Researcher: The target is the LysR substrate binding domain-containing protein from Alphaproteobacteria.
Target sequence, numbered from 1: MTEGNLVDIVADGFDFGVRSQPLVPSDMIAIPLGPARRYAVVATPTYFESREPPKVPSDLMAHACIRTRLPNGALFRWHFEAEGQPVHVDVEGPITLDEASLARIAVLDGLGIGYFMESDVREDIETGRLVRVLDAWTPPLAPLCLYYPSRRNPPAAFKVFVDLARELARSSRPR
Starting nanobody (VHH), also numbered straight through from 1 rather than by an antibody scheme: QVQLVESGGGLVQPGRSLRLSCAASGYDLSISNMAWYRQAPGKQRELVASIGRSGTTNYADSVKGRFTISRDNGKNTVYLQMNSLKPEDTAVYYCNVPAYDYWGQGTQVTVSS

The predicted pose of the binder on its target:
Amino acid sequence: MTEGNLVDIVADGFDFGVRSQPLVPSDMIAIPLGPARRYAVVATPTYFESREPPKVPSDLMAHACIRTRLPNGALFRWHFEAEGQPVHVDVEGPITLDEASLARIAVLDGLGIGYFMESDVREDIETGRLVRVLDAWTPPLAPLCLYYPSRRNPPAAFKVFVDLARELARSSRPR
Amino acid sequence: QVQLVESGGGLVQPGRSLRLSCAASGYDLSISNMAWYRQAPGKQRELVASIGRSGTTNYADSVKGRFTISRDNGKNTVYLQMNSLKPEDTAVYYCNVPAYDYWGQGTQVTVSS
């Protein structure tokens, strides 16, 4: 799933949007659409047998990094945070791919370190096929939220839509 | 065929300096990040220093303030200046192009009285 697109939804007179929670306008009602999300930086144990794992994001300059390209052709930038401050690293690697699933395959083949949504690699981490690194530098992300303006007397269709969104938000919570 | 050739290693007394060189053939060093790793017997290769395309440098805590990585793109060469050497710096030092996992053969540095 790419993180770059924000979608405003307008249907049958409803003004809805989807944004990360901090970006929701303060005069709107926000419904979280699932659990907090988190990135994971991973490589195979075999990749790390011959070299020390990175301790800080800048160590990634000395590693092979499997990069991905967004649909608009731009490189996906690896985001890191320390003490609330963004940390930027220019990563390099042998290949750049346009799908996270292909990048995961390359990382599982031992070609280098990858950067993924945690949910895409959770099983690989739990089974030990991938080792997670730089965990302190990828804190949880704010959840995506459905947002809409506050209304005193909403139409019935509006209430049904909002109730459905709240039910979907509850059902997407991790067990 | 890509070759990385390290030179400048040797036996030195504690407190002295050495300068390592890594010359590349078959590969243009100006287009990529470069790194120096070292490996003591029975240990994993550890990162010593790295230098980016733009000249941004990164150092292991154990060598900060004593070692300096640099590059000369005109000579297609990367250097590691090692000052105030300690016995703990004894290792084989490897030049590396991380993006493509190219390694040199290594040069031995031994620091002992």
């Amino acid at each position: 799933m790419t993180e770059g697109n924000l979608v405003d939804i307008v249907a049958d007179g409803f003004d809805f949007g989807v944004r990360s929670q901090p970006l929701v306008p303060s005069d709107m009602i926000a419904i979280p659409l699932g659990p907090a999300r988190r990135y994971a930086v991973v490589a195979t144990p075999t990749y790390f047998e011959s070299r020390e794992p990175p301790k800080v994001p800048s160590d990634l300059m000395a590693h092979a990094c499997i990069r991905t390209r967004l649909p608009n052709g731009a490189l996906f930038r690896w985001h890191f945070e320390a003490e609330g401050q963004p940390v930027h690293v220019d990563v390099e690697g042998p290949i750049t791919l346009d799908e996270a699933s292909l990048a995961r395959i390359a990382v599982l083949d031992g070609l280098g370190i990858g950067y993924f949504m945690e949910s895409d690699v959770r099983e690989d981490i739990e089974t030990g096929r991938l080792v997670r690194v730089l965990d302190a530098w990828t804190p949880p992300l704010a959840p995506l939220c459905l947002y809409y303006p506050s209304r005193r007397n909403p139409p019935a269709a509006f209430k049904v839509f909002v109730d459905l969104a709240r039910e979907l938000a509850r059902s997407s919570r991790p067990r | 065929q890509v070759q990385l050739v390290e030179s400048g290693g040797g036996l030195v007394q504690p407190g002295r300096s050495l300068r390592l060189s890594c010359a590349a053939s078959g590969y243009d060093l100006s287009i990529s990040n470069m790194a120096w790793y070292r490996q003591a017997p029975g240990k994993q290769r550890e990162l010593v220093a790295s230098i980016g395309r733009s000249g941004t440098t990164n150092y292991a805590d154990s060598v900060k303030g004593r070692f300096t990585i640099s590059r000369d793109n005109g000579k297609n060469t990367v250097y590691l200046q090692m000052n105030s050497l300690k016995p703990e710096d004894t290792a084989v030092y490897y030049c590396n192009v991380p993006a493509y996992d190219y390694w040199g053969q290594g040069t031995q540095v031994t620091v002992s009285s």

Modeller: Structures and outcomes here are all computed, none measured, so every statement about binding is a prediction.

Researcher: The first candidate changes one CDR3 residue, p.Pro98Lys. Is this edit tolerated without loss of affinity?

Modeller: No, affinity is predicted to be lost, and by a large margin. In the parent, Pro98 rests against Ala62 and His63 of the target. With Lys98 the model finds no dependable placement for the nanobody, so there are no new contacts to read. A plausible reason is that a long, charged chain suits this spot less well than compact, nonpolar proline. The parent stays as it is.

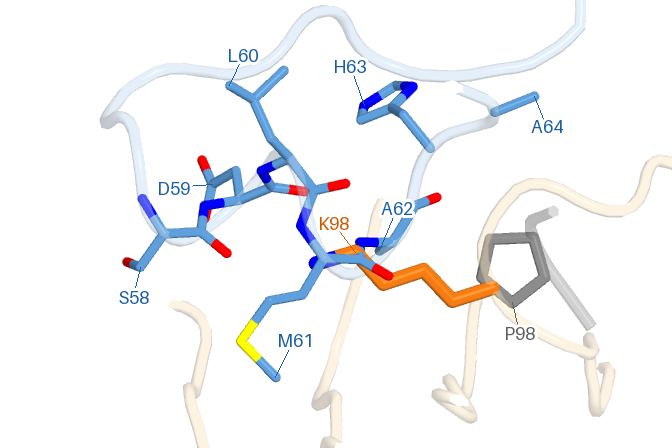
p.Pro98Lys laid onto the parent's pose, with the old side chain in gray, the new one in orange and target residues including Ala62, His63 and Ala64 in blue. These views use one predicted model apiece and draw its polar contacts as dashes; only those that persist from model to model count as bonds in the text.

Researcher: Next is p.Gly52Asn, in CDR2. Assume it were introduced. Is binding to the target predicted to drop?

Modeller: No, it's predicted to rise. Gly52 makes only slight contact with the target's Met61, while Asn52 lies firmly against it. The likely reason is simple: glycine has no side chain to offer, and asparagine does. There is a cost nearby, as the backbone hydrogen bond from the binder's Leu47 to the target's Glu52 disappears. Asn52 is carried forward into the parent.

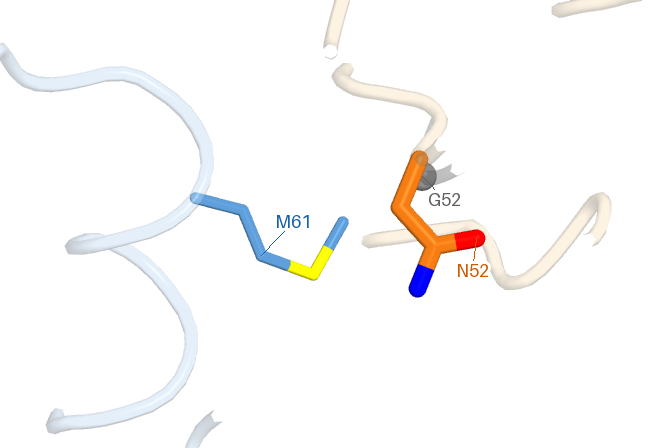
p.Gly52Asn beside the target's Met61.

Researcher: Now two CDR2 edits together, p.Arg53Lys and p.Asn58His. Would this candidate bind the target better or worse than the parent?

Modeller: Better than the parent, by prediction. At position 53 little changes: arginine forms a salt bridge with the target's Glu92, and lysine, also positively charged, keeps it. Position 58 changes more. Asn58 hydrogen-bonds to Ser58 and Asp59 of the target and touches Ser58. His58 gives up those hydrogen bonds in this model, but sits against both Ser58 and Met61. The wider contact from a larger, aromatic side chain may help, though the pair was not separated, so neither edit can take the credit. Both enter the parent.

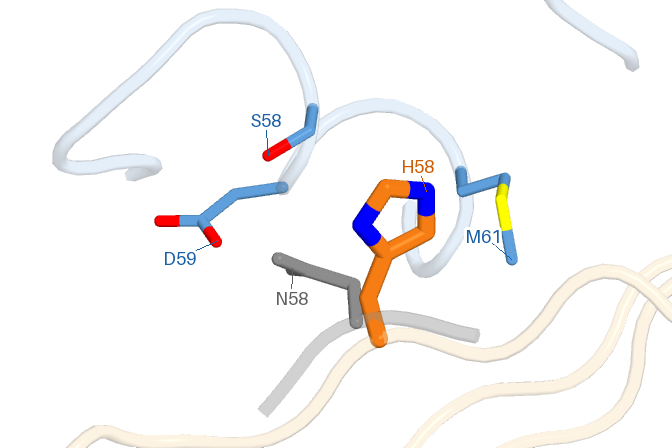
p.Asn58His with the target's Ser58, Asp59 and Met61.

Researcher: p.Tyr100Arg is a CDR3 edit. Is this variant a stronger binder than the parent?

Modeller: No, it's predicted to be roughly equivalent. Tyr100 lies against the target's Pro94, and Arg100 holds no lasting contact with the target. A backbone-to-backbone hydrogen bond between the binder's Pro98 and the target's Ala64 goes too. From those losses a drop in predicted binding might be expected, so the contacts don't explain the level result. The parent keeps Tyr100.

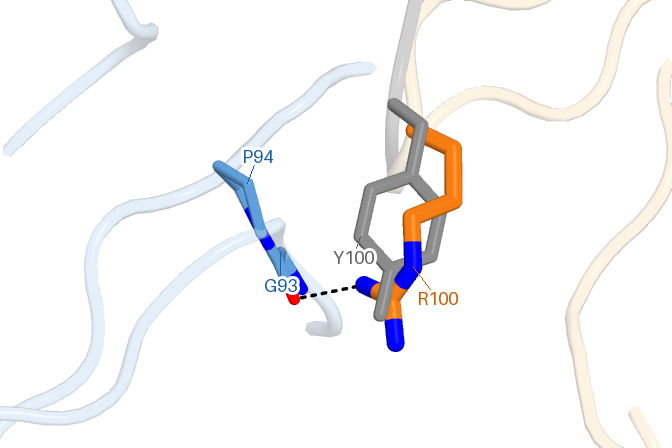
p.Tyr100Arg near the target's Gly93 and Pro94.

Researcher: The next candidate pairs p.Asn33His in CDR1 with p.Tyr100Asn in CDR3. Is the pair tolerated without loss of affinity?

Modeller: No, a large loss of affinity is predicted, and the model can't settle on how the two proteins meet. In the parent, the Asn33 side chain hydrogen-bonds to the backbone of the target's Met61, while Asn33's own backbone bonds to Glu92, which the residue also touches. Tyr100 has its contact with Pro94. Both sets of contacts are put at risk here, perhaps because each edit changes the size of a side chain at the interface, but the blame can't be divided. Neither edit is kept.

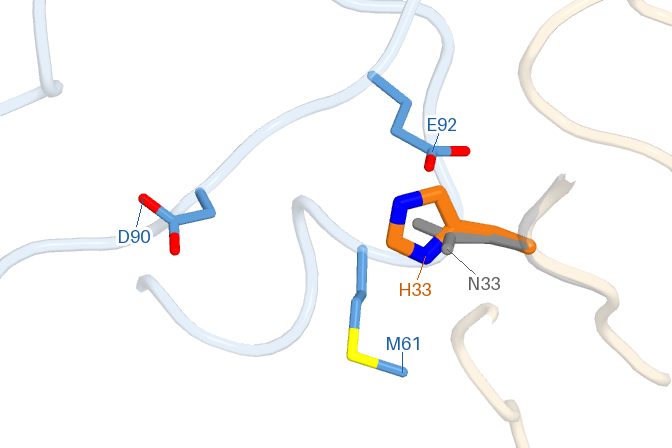
p.Asn33His laid onto the parent's pose, near the target's Met61, Asp90 and Glu92.

Researcher: Take p.Ile51Trp in CDR2 with p.Asp101Tyr in CDR3. Assume both were introduced. Is binding predicted to drop?

Modeller: Yes, it's predicted to drop, and severely. No reliable arrangement of the complex emerges. Ile51 has only a light touch on the target's Met61, so little direct contact is at stake there. Asp101 forms a salt bridge with the target's Arg51, and tyrosine, lacking the negative charge, can't replace it. That is a reasonable suspect, but tryptophan's bulk at position 51 could matter as well. The parent is unchanged.

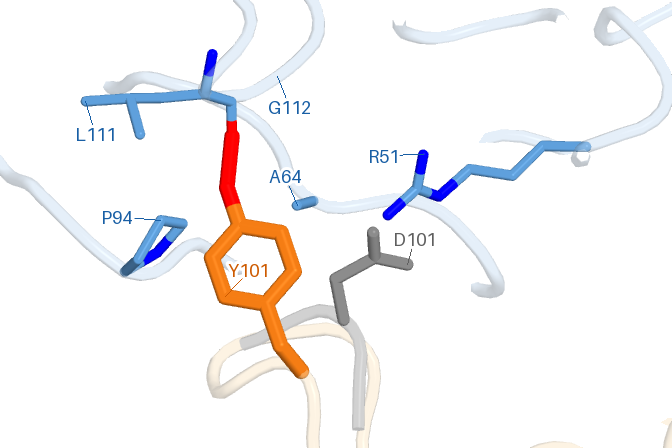
p.Asp101Tyr with target residues including Arg51, Ala64 and Pro94.

Researcher: p.Ile31Thr in CDR1 comes together with p.Ala99Lys in CDR3. Would this candidate bind better or worse than the parent?

Modeller: Better than the parent, according to the predictions. The contacts say little about why. Position 31 only grazes the target's Glu92, with isoleucine or with threonine. Ala99 sits against Glu92 and Gly93, whereas Lys99 is seen against Gly93 alone, with no salt bridge to Glu92. The gain belongs to the pair, and its source stays open. Thr31 and Lys99 both join the parent.

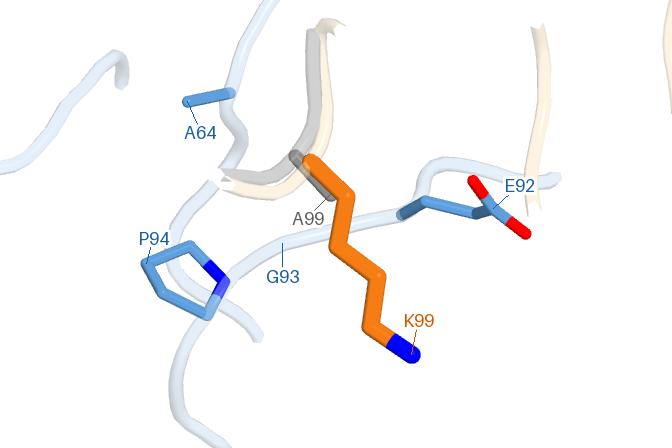
p.Ala99Lys near the target's Ala64, Glu92, Gly93 and Pro94.

Researcher: Two glycines now: p.Ser50Gly in CDR2 and p.Pro98Gly in CDR3. Is this variant a stronger binder than the parent?

Modeller: No, it's predicted to be far weaker, again without a trustworthy pose. Ser50 has only marginal contact with the target's Met61 and Ala62. Pro98 does more, covering Ala62 and His63 and sharing a backbone-to-backbone hydrogen bond with Ala64. Glycine has no side chain to cover anything, which may be part of the problem. The result fits the failure of p.Pro98Lys, but this pair alone doesn't show which edit does the harm. The parent retains Ser50 and Pro98.

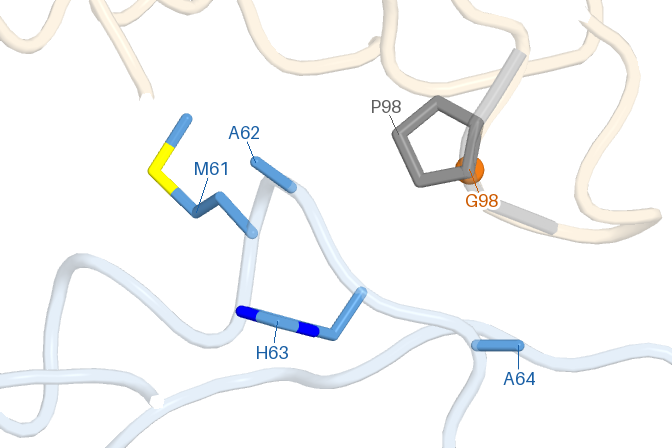
p.Pro98Gly laid onto the parent's pose, with the target's Met61, Ala62, His63 and Ala64.

Researcher: Back to position 100, with p.Tyr100Val on its own. Is it tolerated without loss of affinity?

Modeller: No, affinity is predicted to fall sharply. Val100 doesn't keep the contact with the target's Pro94, and the bond between Pro98 and Ala64 is lost. Yet p.Tyr100Arg has both of those losses and is predicted to stay level, so they can't be the whole story. Here His58, which in the current parent hydrogen-bonds to the target's Ser58 and Asp59, also loses both bonds, while gaining contact with Met61. Even so, the contacts don't fully account for so large a drop. Tyr100 remains.

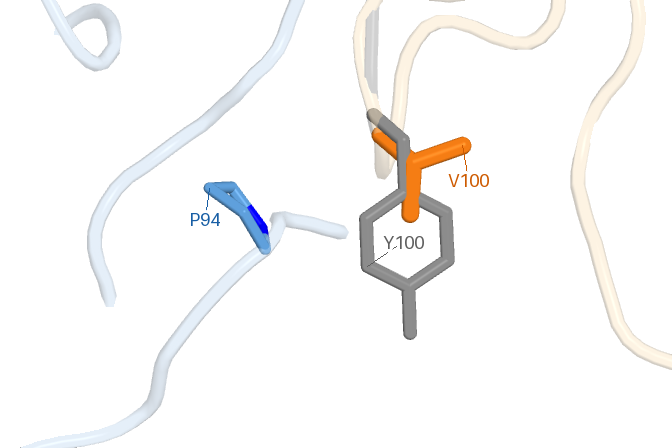
p.Tyr100Val beside the target's Pro94.

Researcher: p.Ser50Ala is a single CDR2 edit. Assume it were introduced. Is binding to the target predicted to drop?

Modeller: No, it's predicted to rise. Ser50 hardly engages the target, but Ala50 settles against Met61, and His58 now reaches Met61 too. Swapping a polar side chain for a small nonpolar one probably suits the nonpolar methionine. Not everything improves: His58 loses its hydrogen bond to Ser58, and Pro98 loses its backbone bond to Ala64. Ala50 goes into the parent.

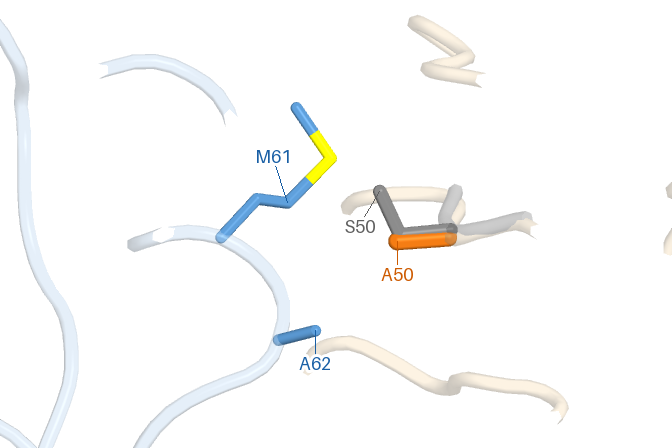
p.Ser50Ala with the target's Met61 and Ala62.

Researcher: Two acidic edits: p.Asn52Glu in CDR2 and p.Asp101Glu in CDR3. Would this candidate bind better or worse than the parent?

Modeller: Worse than the parent, in the prediction, and plainly so. The edited positions look healthy. The binder's new Glu52 still lies against the target's Met61, and Glu101 keeps the salt bridge with Arg51 while adding a hydrogen bond to Tyr47 and contact with Ala64, all on the target. Losses appear elsewhere: Ala35 leaves Ala62, and His58 leaves Ser58. Those may contribute, but the contacts don't settle the matter or separate the edits. The parent keeps Asn52 and Asp101.

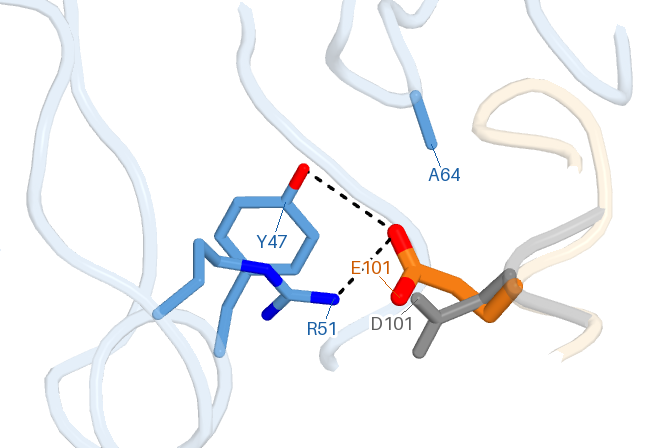
p.Asp101Glu with the target's Tyr47, Arg51 and Ala64.

Researcher: p.Lys99Ser revisits CDR3. Is this variant a stronger binder than the parent?

Modeller: No, it's expected to be about equivalent. In the current parent, Lys99 rests against the target's Glu92 and Gly93. Ser99 stays against Gly93 and hydrogen-bonds to Glu92, while the binder's Arg45 loses contact with the target's Arg51. One polar side chain seems able to stand in for another here, with or without a charge. Lys99 stays in the parent.

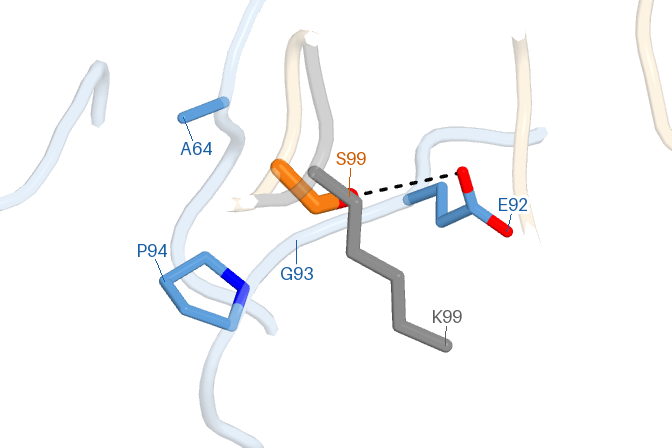
p.Lys99Ser near the target's Ala64, Glu92, Gly93 and Pro94.

Researcher: Now p.Asn52Leu in CDR2 with p.Pro98Tyr in CDR3. Is the pair tolerated without loss of affinity?

Modeller: No, the predicted loss is large, and the complex has no well-defined pose. Asn52 gives up an established contact with the target's Met61, and Pro98 gives up its place against Ala62 and His63. Tyrosine is much larger than proline, and may be too big for that site. Leucine's share in the failure is unknown. Neither edit is adopted.

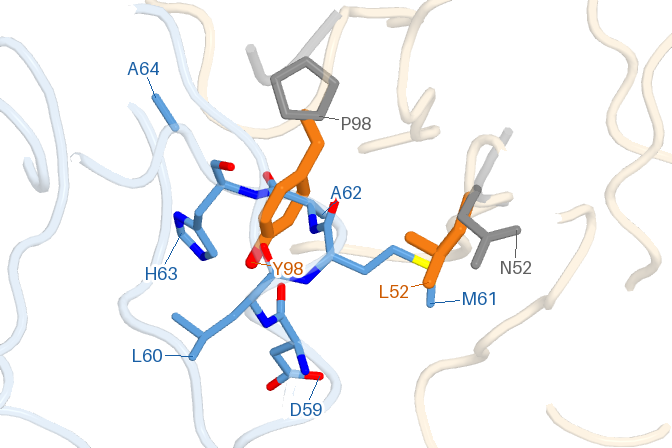
p.Asn52Leu and p.Pro98Tyr laid onto the parent's pose, with target residues including Met61, Ala62 and His63.

Researcher: p.His58Trp is a single CDR2 edit. Assume it were introduced. Is binding predicted to drop?

Modeller: Yes, it's predicted to drop a long way, even though the local contacts look good. His58 touches the target's Ser58 and Met61 and hydrogen-bonds to Asp59. Trp58 hydrogen-bonds to both Ser58 and Asp59 and lies against Asp59 and Met61. The one loss listed elsewhere is Ala35's contact with Ala62. Tryptophan's extra bulk may be poorly accommodated, but the contacts don't explain a fall of this size. His58 stays.

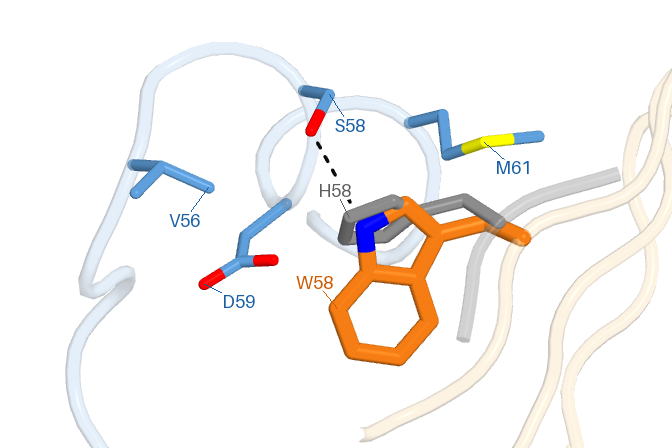
p.His58Trp with the target's Val56, Ser58, Asp59 and Met61.

Researcher: p.Asn33Tyr in CDR1 is combined with p.Pro98Thr in CDR3. Would this candidate bind better or worse than the parent?

Modeller: Far worse than the parent, by prediction, with no convincing pose. Asn33's hydrogen bonds to Met61 and Glu92 and Pro98's contacts with Ala62 and His63 are all at stake. Tyrosine is much bulkier than asparagine, which may disturb a close fit, but the two edits can't be told apart. The parent stands.

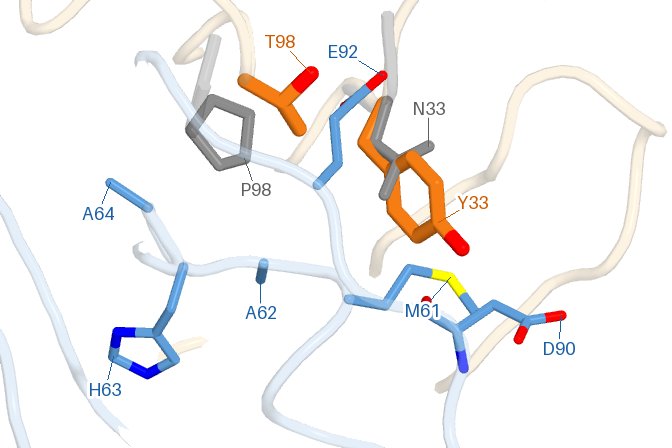
p.Asn33Tyr and p.Pro98Thr laid onto the parent's pose, with target residues including Met61, Ala62, His63 and Glu92.

Researcher: Which design comes out on top?

Modeller: The parent as it stood after p.Ser50Ala. It carries Thr31, Ala50, Asn52, Lys53, His58 and Lys99, and is predicted to bind far better than the starting nanobody.
Final nanobody sequence: QVQLVESGGGLVQPGRSLRLSCAASGYDLSTSNMAWYRQAPGKQRELVAAINKSGTTHYADSVKGRFTISRDNGKNTVYLQMNSLKPEDTAVYYCNVPKYDYWGQGTQVTVSS

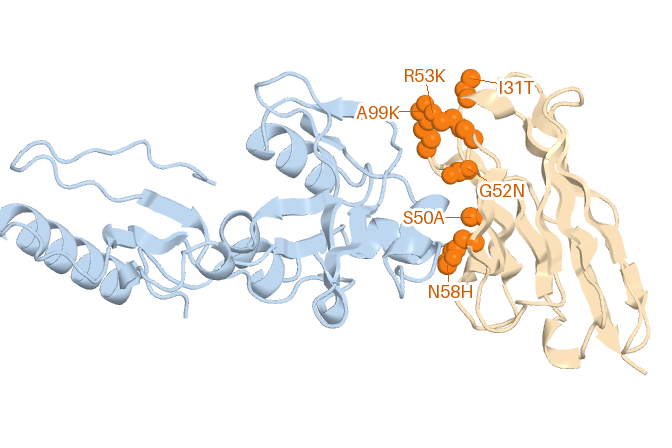
The whole final complex, with the target in pale blue, the binder in pale orange and the side chains that differ from the start as orange spheres.

Researcher: What does this target want from a binder?

Modeller: The predictions favor small or medium side chains in CDR2 around the target's Met61. Alanine at 50 and asparagine at 52 each help alone. Histidine at 58 arrives in a successful pair, while tryptophan there fails alone. A positive charge at 53 keeps the salt bridge with Glu92.

In CDR3, proline at 98 is the clearest position to leave alone: lysine fails by itself, and glycine, tyrosine and threonine fail in pairs. Aspartate at 101 answers the target's Arg51. Removing its charge or lengthening it appears only in losing pairs, so caution is wiser than a firm rule. Tyrosine at 100 is a safe choice, since arginine is predicted level but valine much worse. Position 99 is more forgiving, with lysine and serine about equal.

In CDR1, asparagine at 33 bonds with Met61 and Glu92, and both pairs that replace it fail, though never in isolation. The framework contacts from Tyr37, Gln44 and Arg45 were not varied, so keeping them is simply prudent. Above all, the predictions advise against bulk where the fit is already close, and against judging an edit by its local contacts alone.